A protein surface made largely of methionine- and proline-rich loops poses a problem of fit: its side chains offer few strong hydrogen bonds, and the methionines can change shape to suit their neighbors. Such was the site on the copper resistance protein CopC from Sphingomonadaceae, approached here with a 118-residue nanobody. All structures and binding effects below were computed, and none has been tested by experiment.

Target sequence (possibly one domain of the protein): MGKVTTIKLQFSEKLIAATVRADLVMTGMPGMTDHPPMKIAIGSALGKDGKSMTLIPKRALAPGTYRVTWSAAGADTHRKGSDFAFTVK

Starting nanobody: EVQLVESGGGLVQPGGSLRLSCAASGYTGSFYYMGWYRQAPGKGREFVAAILSGGGTAYADSVKGRFTISRDNSKNTVYLQMNSLRAEDTAVYYCAAVPSAGSRKGYWGQGTQVTVSS

This is the structural model for those sequences.
Amino acid sequence: MGKVTTIKLQFSEKLIAATVRADLVMTGMPGMTDHPPMKIAIGSALGKDGKSMTLIPKRALAPGTYRVTWSAAGADTHRKGSDFAFTVK
Amino acid sequence: EVQLVESGGGLVQPGGSLRLSCAASGYTGSFYYMGWYRQAPGKGREFVAAILSGGGTAYADSVKGRFTISRDNSKNTVYLQMNSLRAEDTAVYYCAAVPSAGSRKGYWGQGTQVTVSS
């Protein structure tokens, strides 16, 4: 069993499922200078309420630094997006 | 304890090729991340290339098209094929690796010298 098997995102509004895009990249090893992003294969699923998303890496994430980038359209058709970083210990 | 040992460095003329190897020992599991960094005299350590256990790779812009990273998961060994070498590639090349489980840090090898000179 891997230590990090899912990444959950919560949104303040409903998102349009067909417009959802998400990427996960590894940006470095523990204690080392960041390097060019390395794509991590993921699956994704939007929650039934349209206000959550679960990212499922194909393999459990090893220790290191990571960045999620997402975008989607809301009900007002305006595209929204953001990115955030996290560390796996 | 995890130990990384580089080999394959040496003196080569511009335009030449070298293949670096890094074998890991002292660990019974797999490595999620294996890669290469280098440090030239008077400079900081810089990223060269990395490969994930799933096969994804990344390269520094300065080496793209000339260097190829690969790994043999069964031997916990990572390779760096360096073609079309230039004087600015002269550096000590360090192997780096992160275990898939257990460890919370990266491991470094001792380094192997690559010198590109006419």

Residues were numbered sequentially along each chain, without an antibody numbering scheme. In the starting model, nanobody Tyr33 in CDR1 lay against target Met26, Met29 and His35, CDR2 covered target Met38, and CDR3 reached target Met29, Met32 and Pro63. The nanobody framework added contacts with target Met32, His35 and Pro36. Each variant was made from, and compared with, the reference, meaning the best design up to that point, initially the starting nanobody.

As for G102S, the binder was predicted to end up binding worse. This CDR3 glycine had no stable contact with the target, yet the serine variant could not be docked with confidence. Contacts did not explain the loss; the loop may have needed glycine's backbone freedom.

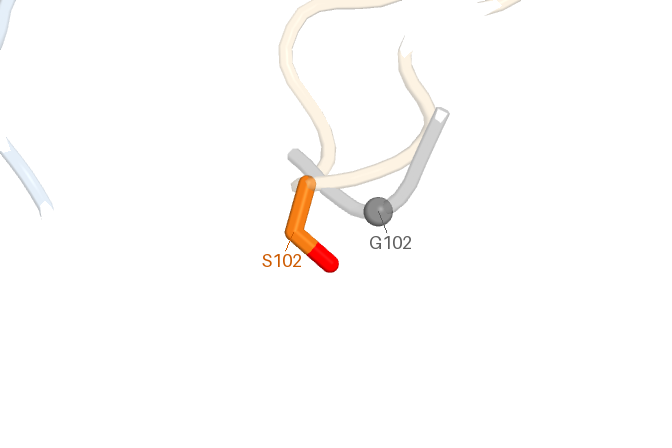
G102S, with no target residue near enough to draw; close-ups show old side chains in gray, new ones in orange and target residues in blue. Dashes in these pictures mark polar contacts in a single prediction; the text goes by what most predictions agree on, which may be fewer bonds.

Computed for Y33R/A50F/P99S: much weaker binding, with no reliable placement on the target. Nanobody Tyr33 had rested among methionines, and Ala50 in CDR2 against target Met38, while Pro99 in CDR3 had no steady partner. A charge at the first site or added bulk at the second could have spoiled the fit.

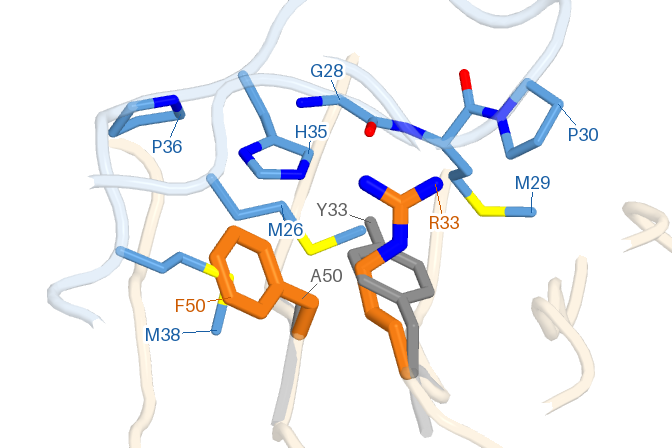
Y33R/A50F laid onto the reference pose, near target Met26, Met29, His35 and Met38.

Computed against the reference, Y33L/S103Y was essentially flat for binding and was not retained. Nanobody Leu33 kept target Met26 and Met29 and exchanged His35 for Met32 and Met38, while Tyr103 in CDR3 only grazed target Pro63. Nanobody Leu52 gained target Ile40, and Trp108 lost Met32. An aliphatic residue thus seemed tolerable at position 33, at least in this pairing.

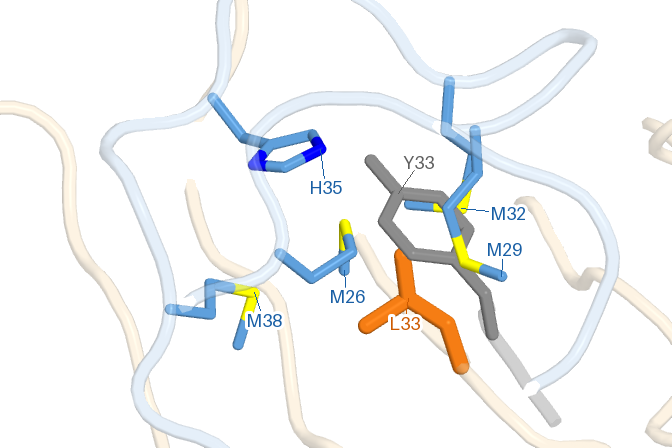
Y33L with target Met26, Met29, Met32, His35 and Met38.

Modeling suggested that, upon Y33R/A58P, the binder lost much of its affinity. No dependable complex emerged. Arginine again brought charge to the methionine cluster, but proline could also have distorted CDR2 where nanobody Ala58 had met target Met38.

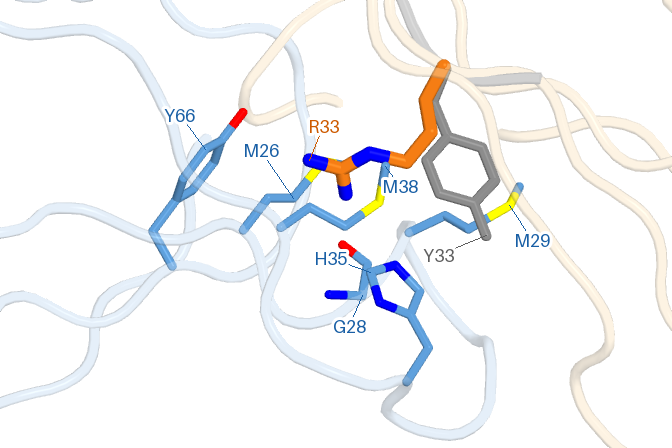
Y33R laid onto the reference pose, near target Met26, Met29, His35 and Met38.

Our calculations indicated that Y33D/T57N/A96T strongly disfavored complex formation, leaving the binding mode uncertain. Nanobody Thr57 in CDR2 had only brushed target Met38, and Ala96 in CDR3 had touched Met32. Burying a carboxylate among methionines is costly, so charge of either sign at position 33 was suspect, although it was never tried alone.

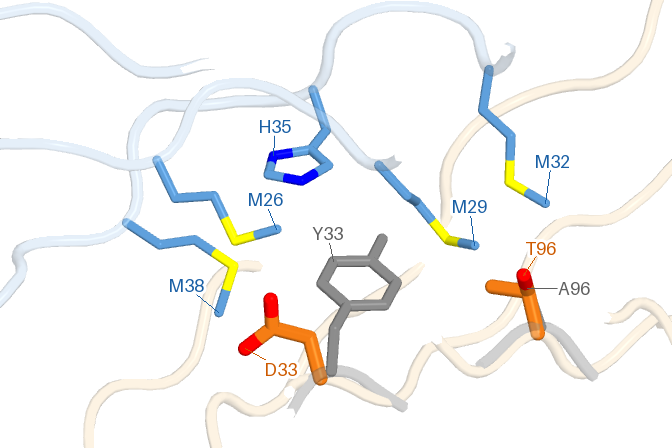
Y33D/A96T laid onto the reference pose, near target Met26, Met29, Met32, His35 and Met38.

A97I/R104D/Y107D yielded a binder expected to grip the target less firmly than the reference, in a poorly defined orientation. Of these CDR3 residues, Arg104 had lain against target Pro63, Tyr107 had skimmed Met32, and Ala97 had lacked a steady contact. Two short acidic side chains may have suited this nonpolar patch poorly.

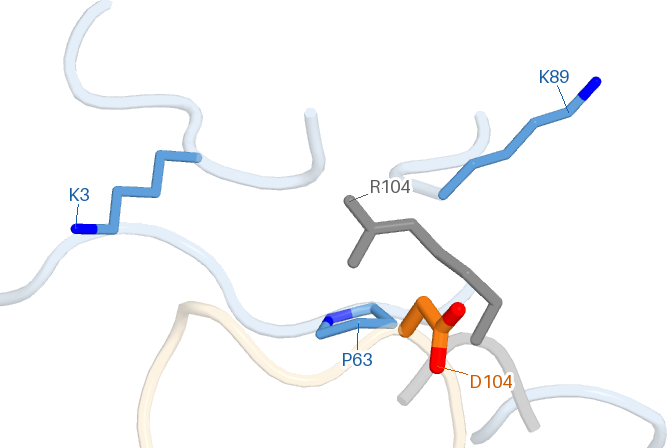
R104D with target Lys3, Pro63 and Lys89.

As for L52D/R104S/G106Y, predicted binding ended up far worse, and no trustworthy pose was found. The edits removed nonpolar surface from nanobody Leu52, a partner of target Met38, and shortened the side chain that had met target Pro63. They also placed a large ring where nanobody Gly106 had lightly touched target Pro30 and Met32. Any of these could have contributed.

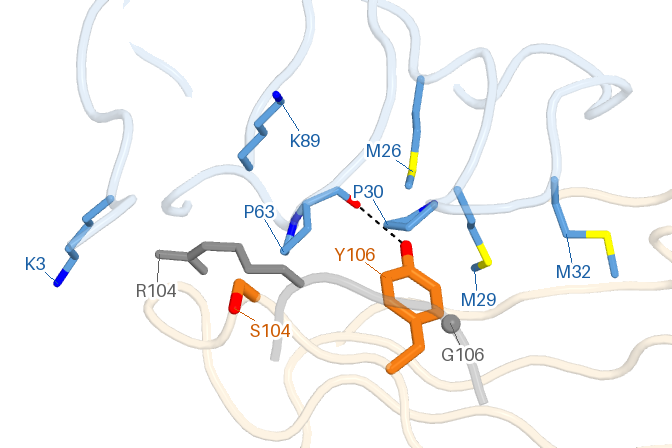
R104S/G106Y with target Met29, Pro30, Met32, Pro63 and Lys89.

Computed for S30D/S103E/Y107F: much tighter binding, making this the reference. Nanobody Ser30 in CDR1 had lacked a partner, whereas Asp30 formed a salt bridge with target Arg59; Glu103 and Phe107 made no lasting contacts. In the framework, Tyr37 and Trp108 gained target Met29 and Arg45 gained Met32, which nanobody Ala96 lost. The salt bridge was the most evident explanation, though no variant isolated it.

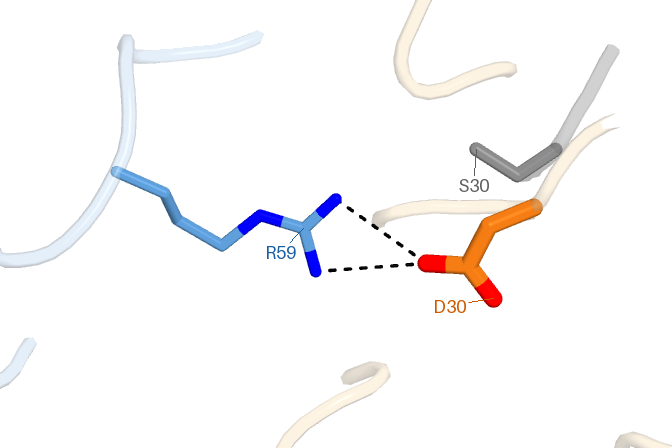
S30D with target Arg59.

Computed against this reference, Y32D/K105S/G106A was strongly negative for binding. Nanobody Asp32 still met target Ala62, but offered a charge in place of a broad ring. Ser105 lost the lysine's slight contacts with target Pro30 and Pro63, while Ala106, like the glycine, only grazed Met29 and Pro30. Nanobody Val98 also left target Met29, and Arg104 lost a hydrogen bond to the backbone of target Lys89.

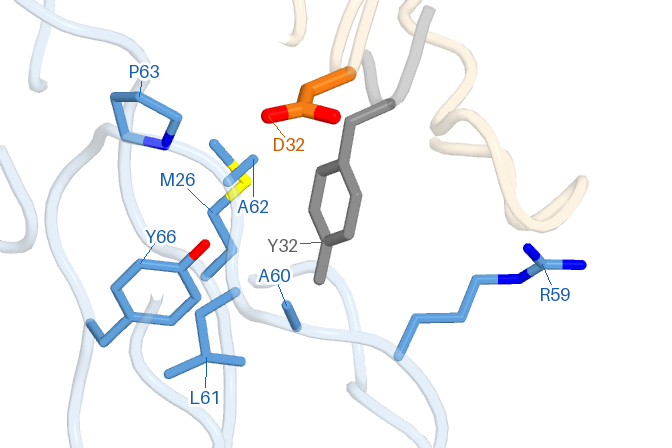
Y32D with target Met26, Arg59, Leu61, Ala62 and Pro63.

Modeling suggested that, upon Y33F, the binder lost a great deal of affinity. Without the hydroxyl, the ring kept target Met29 and His35 but traded Met26 for Met32 and Met38. Nanobody Tyr37 and Ala96 lost target Met29, and Met32 passed from nanobody Arg45 to Val98. In this background, a small edit apparently unsettled the packing across the methionine cluster.

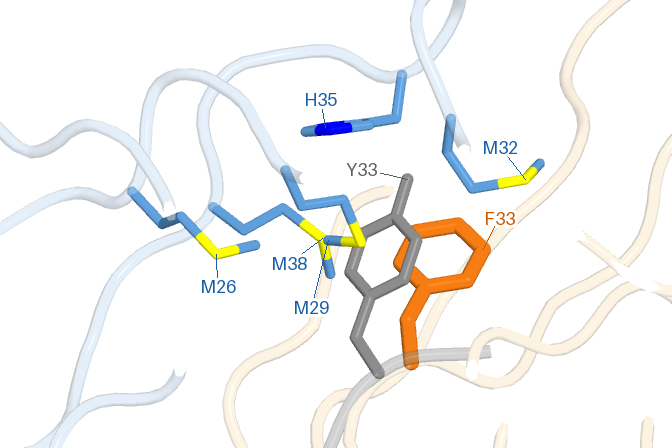
Y33F with target Met26, Met29, Met32, His35 and Met38.

Our calculations indicated that Y32P/T57E disfavored complex formation. Nanobody Pro32 still touched target Ala62, and Glu57 remained as marginal to target Met38 as the threonine had been. The contacts therefore gave no explanation, although proline both removed a ring and constrained the CDR1 backbone.

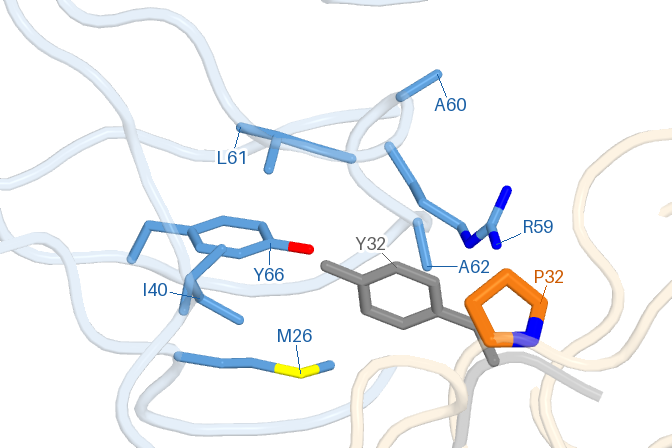
Y32P with target Met26, Arg59, Leu61 and Ala62.

R104Y yielded a binder predicted to hold the target less firmly, in a shifted pose. The arginine had lain along target Pro63 and Lys89 and hydrogen-bonded to the Lys89 backbone. The tyrosine instead met target Ala62 and Pro63 and made a backbone-to-backbone hydrogen bond with Gly31. Nanobody Tyr33 also slipped from target Met26 to Met32, suggesting that arginine's reach had helped to position the whole interface.

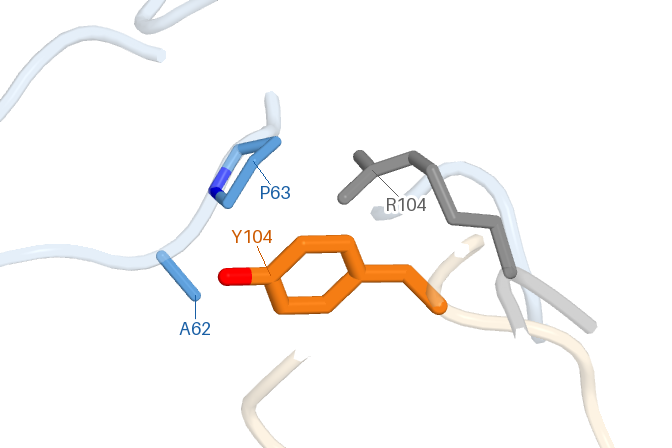
R104Y with target Ala62 and Pro63, the old binder laid onto the new pose.

As for R104H/F107Y, the modeled binder ended up binding far worse. Nanobody His104 kept target Pro63 but not Lys89, and position 107 stayed free of steady contacts. Despite some gains in CDR1 and CDR2, nanobody Tyr37 and Ala96 lost target Met29, and Arg45 lost Met32. Histidine was plausibly too short to replace arginine.

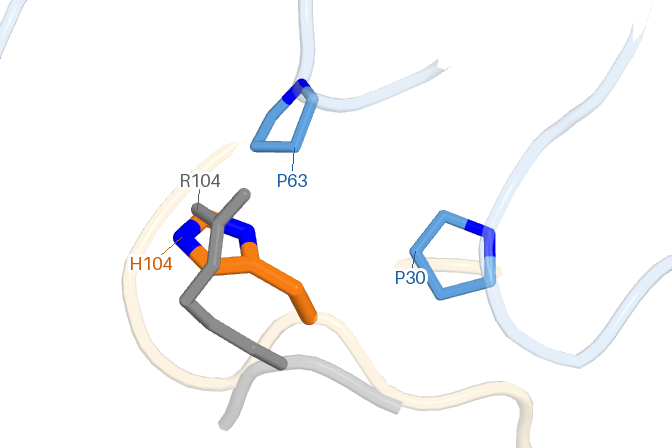
R104H with target Pro30 and Pro63, the old binder laid onto the new pose.

Computed for G56V: tighter binding, and the edit was carried into the reference. The CDR2 glycine had scarcely reached target Met38, whereas valine sat against it. This lone edit probably worked by extending the nonpolar cover that nanobody Ala50, Leu52 and Ala58 gave that methionine.

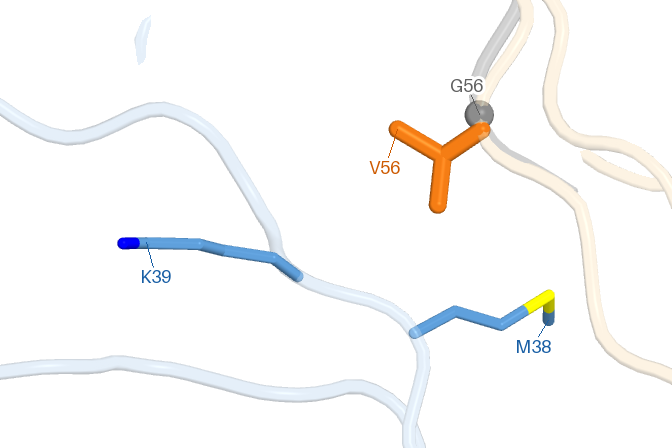
G56V with target Met38 and Lys39.

Computed against the updated reference, Y33F/G106A was positive for binding, and both edits were kept. Nanobody Phe33 retained target Met26, Met29, His35 and Met38. It lost the tyrosine's hydrogen bond to His35, but nanobody Tyr37 now supplied one. Ala106 made fuller contact than glycine with target Met29 and Pro30, while nanobody Ala96 lost Met29. Since Y33F alone had been strongly unfavorable, its effect seemed to depend on Ala106, Val56 or both.

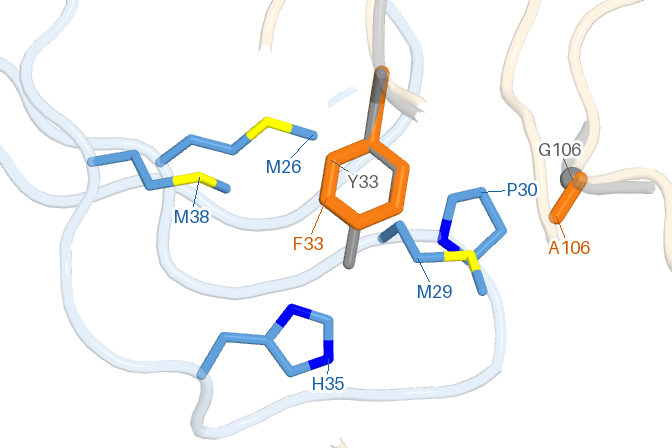
Y33F/G106A with target Met26, Met29, Pro30, His35 and Met38.

Modeling suggested that, upon Y32G/S53K, the binder lost affinity sharply, and its position became uncertain. Nanobody Tyr32 had by then spanned target Met26, Leu61 and Ala62, and Ser53 in CDR2 had hydrogen-bonded to target Arg59. Glycine presumably left a gap, while lysine brought a like charge toward the arginine.

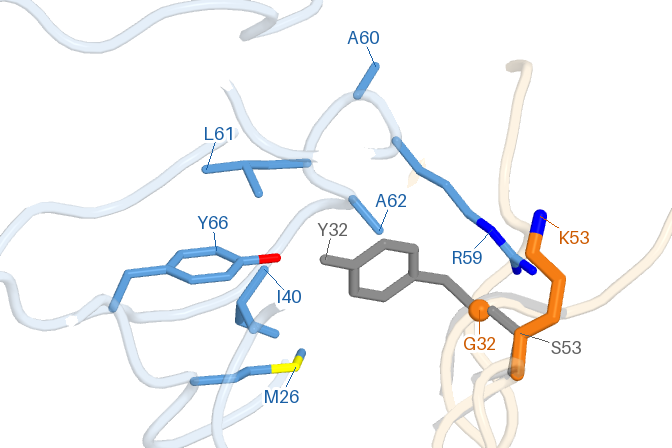
Y32G/S53K laid onto the reference pose, near target Met26, Arg59, Leu61 and Ala62.

Our calculations indicated that Y32T/V56G/R104L strongly disfavored complex formation. Nanobody Thr32 kept only target Ala62, Gly56 merely brushed Met38 and Lys39, and Leu104 met Pro30 and Pro63 but not Lys89. The pose shifted, with nanobody Phe33 leaving target Met26 and Tyr37 exchanging its hydrogen bond to target His35 for one to the Asp34 backbone. Three supports appeared to have weakened together.

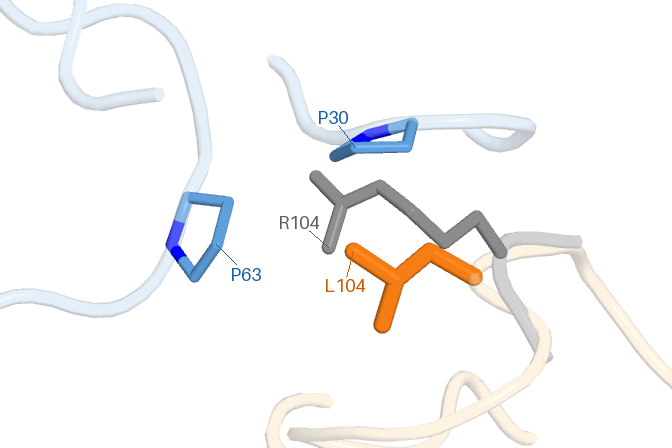
R104L with target Pro30 and Pro63, the old binder laid onto the new pose.

G54D/V98S yielded a binder expected to grip the target far less firmly, with no convincing docked arrangement. Nanobody Val98 in CDR3 had bridged target Met29 and Pro63, a role poorly suited to a small polar serine. Gly54 in CDR2 had lain at the fringe of target Arg59, but any attraction supplied by aspartate did not rescue the pair.

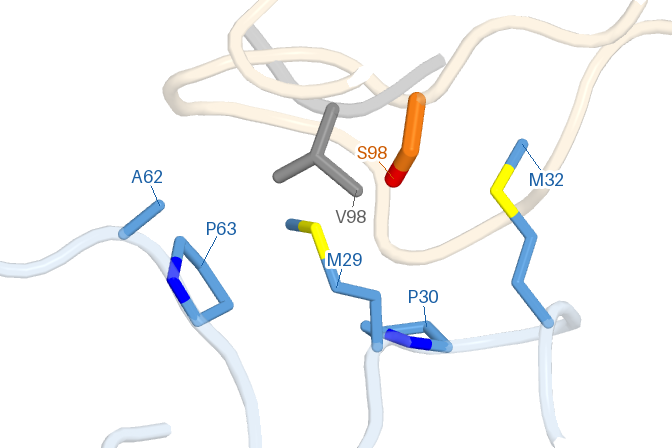
V98S with target Met29, Pro30, Met32, Ala62 and Pro63.

As for V56T/R104L, the binder was predicted to end up binding worse. Nanobody Thr56 kept target Met38 and added a hydrogen bond to the Lys39 backbone, but Leu104 held only Pro63, giving up Lys89. Nanobody Phe33 lost target Met38, Val98 lost Pro63, and Ser53 lost its hydrogen bond to Arg59. The result fitted a preference for arginine at position 104, without establishing the effect of threonine alone.

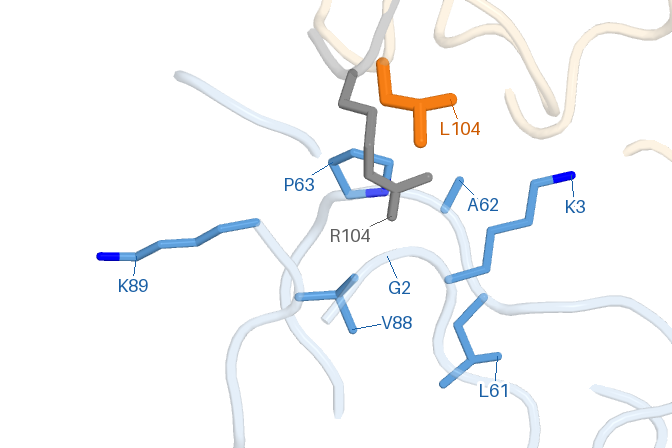
R104L with target Ala62, Pro63, Val88 and Lys89.

The best design overall carried S30D/Y33F/G56V/S103E/G106A/Y107F. It was predicted to bind far better than the starting nanobody, through a confidently modeled interface.

Final nanobody: EVQLVESGGGLVQPGGSLRLSCAASGYTGDFYFMGWYRQAPGKGREFVAAILSGGVTAYADSVKGRFTISRDNSKNTVYLQMNSLRAEDTAVYYCAAVPSAGERKAFWGQGTQVTVSS

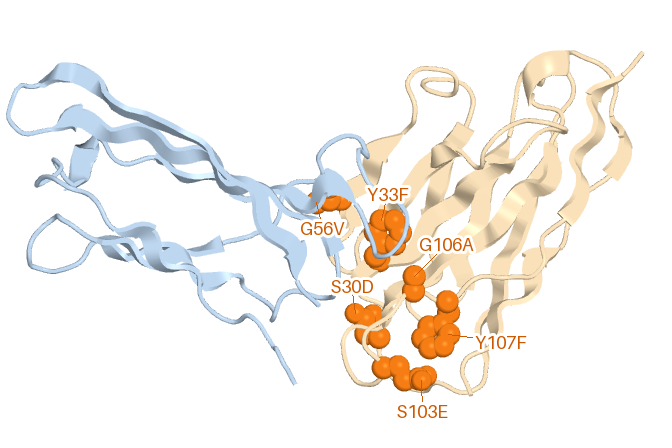
The final complex, with the target in pale blue, the binder in pale orange and side chains that differ from the start as orange spheres.

Overall, the predictions favored a nonpolar core over the target's methionines. Nanobody position 33 suited an uncharged, hydrophobic residue facing target Met26, Met29, His35 and Met38, with the choice of tyrosine or phenylalanine depending on context. Tyr32 covered target Met26, Leu61 and Ala62, and Val56 joined Ala50, Leu52 and Ala58 around target Met38. Nanobody Val98 and the small Ala106 lay against target Met29 and the nearby prolines, supported by framework Tyr37, Phe47 and Trp108.

The favored polar contacts were specific: nanobody Asp30 and Ser53 with target Arg59, Tyr37 with target His35, and the long Arg104 with the backbone of target Lys89. The predictions argued against replacing Arg104 or Gly102. They also cautioned against charge at position 33, loss of the ring at 32, and polar residues at 52 or 98, although those edits were tried only in combination with others.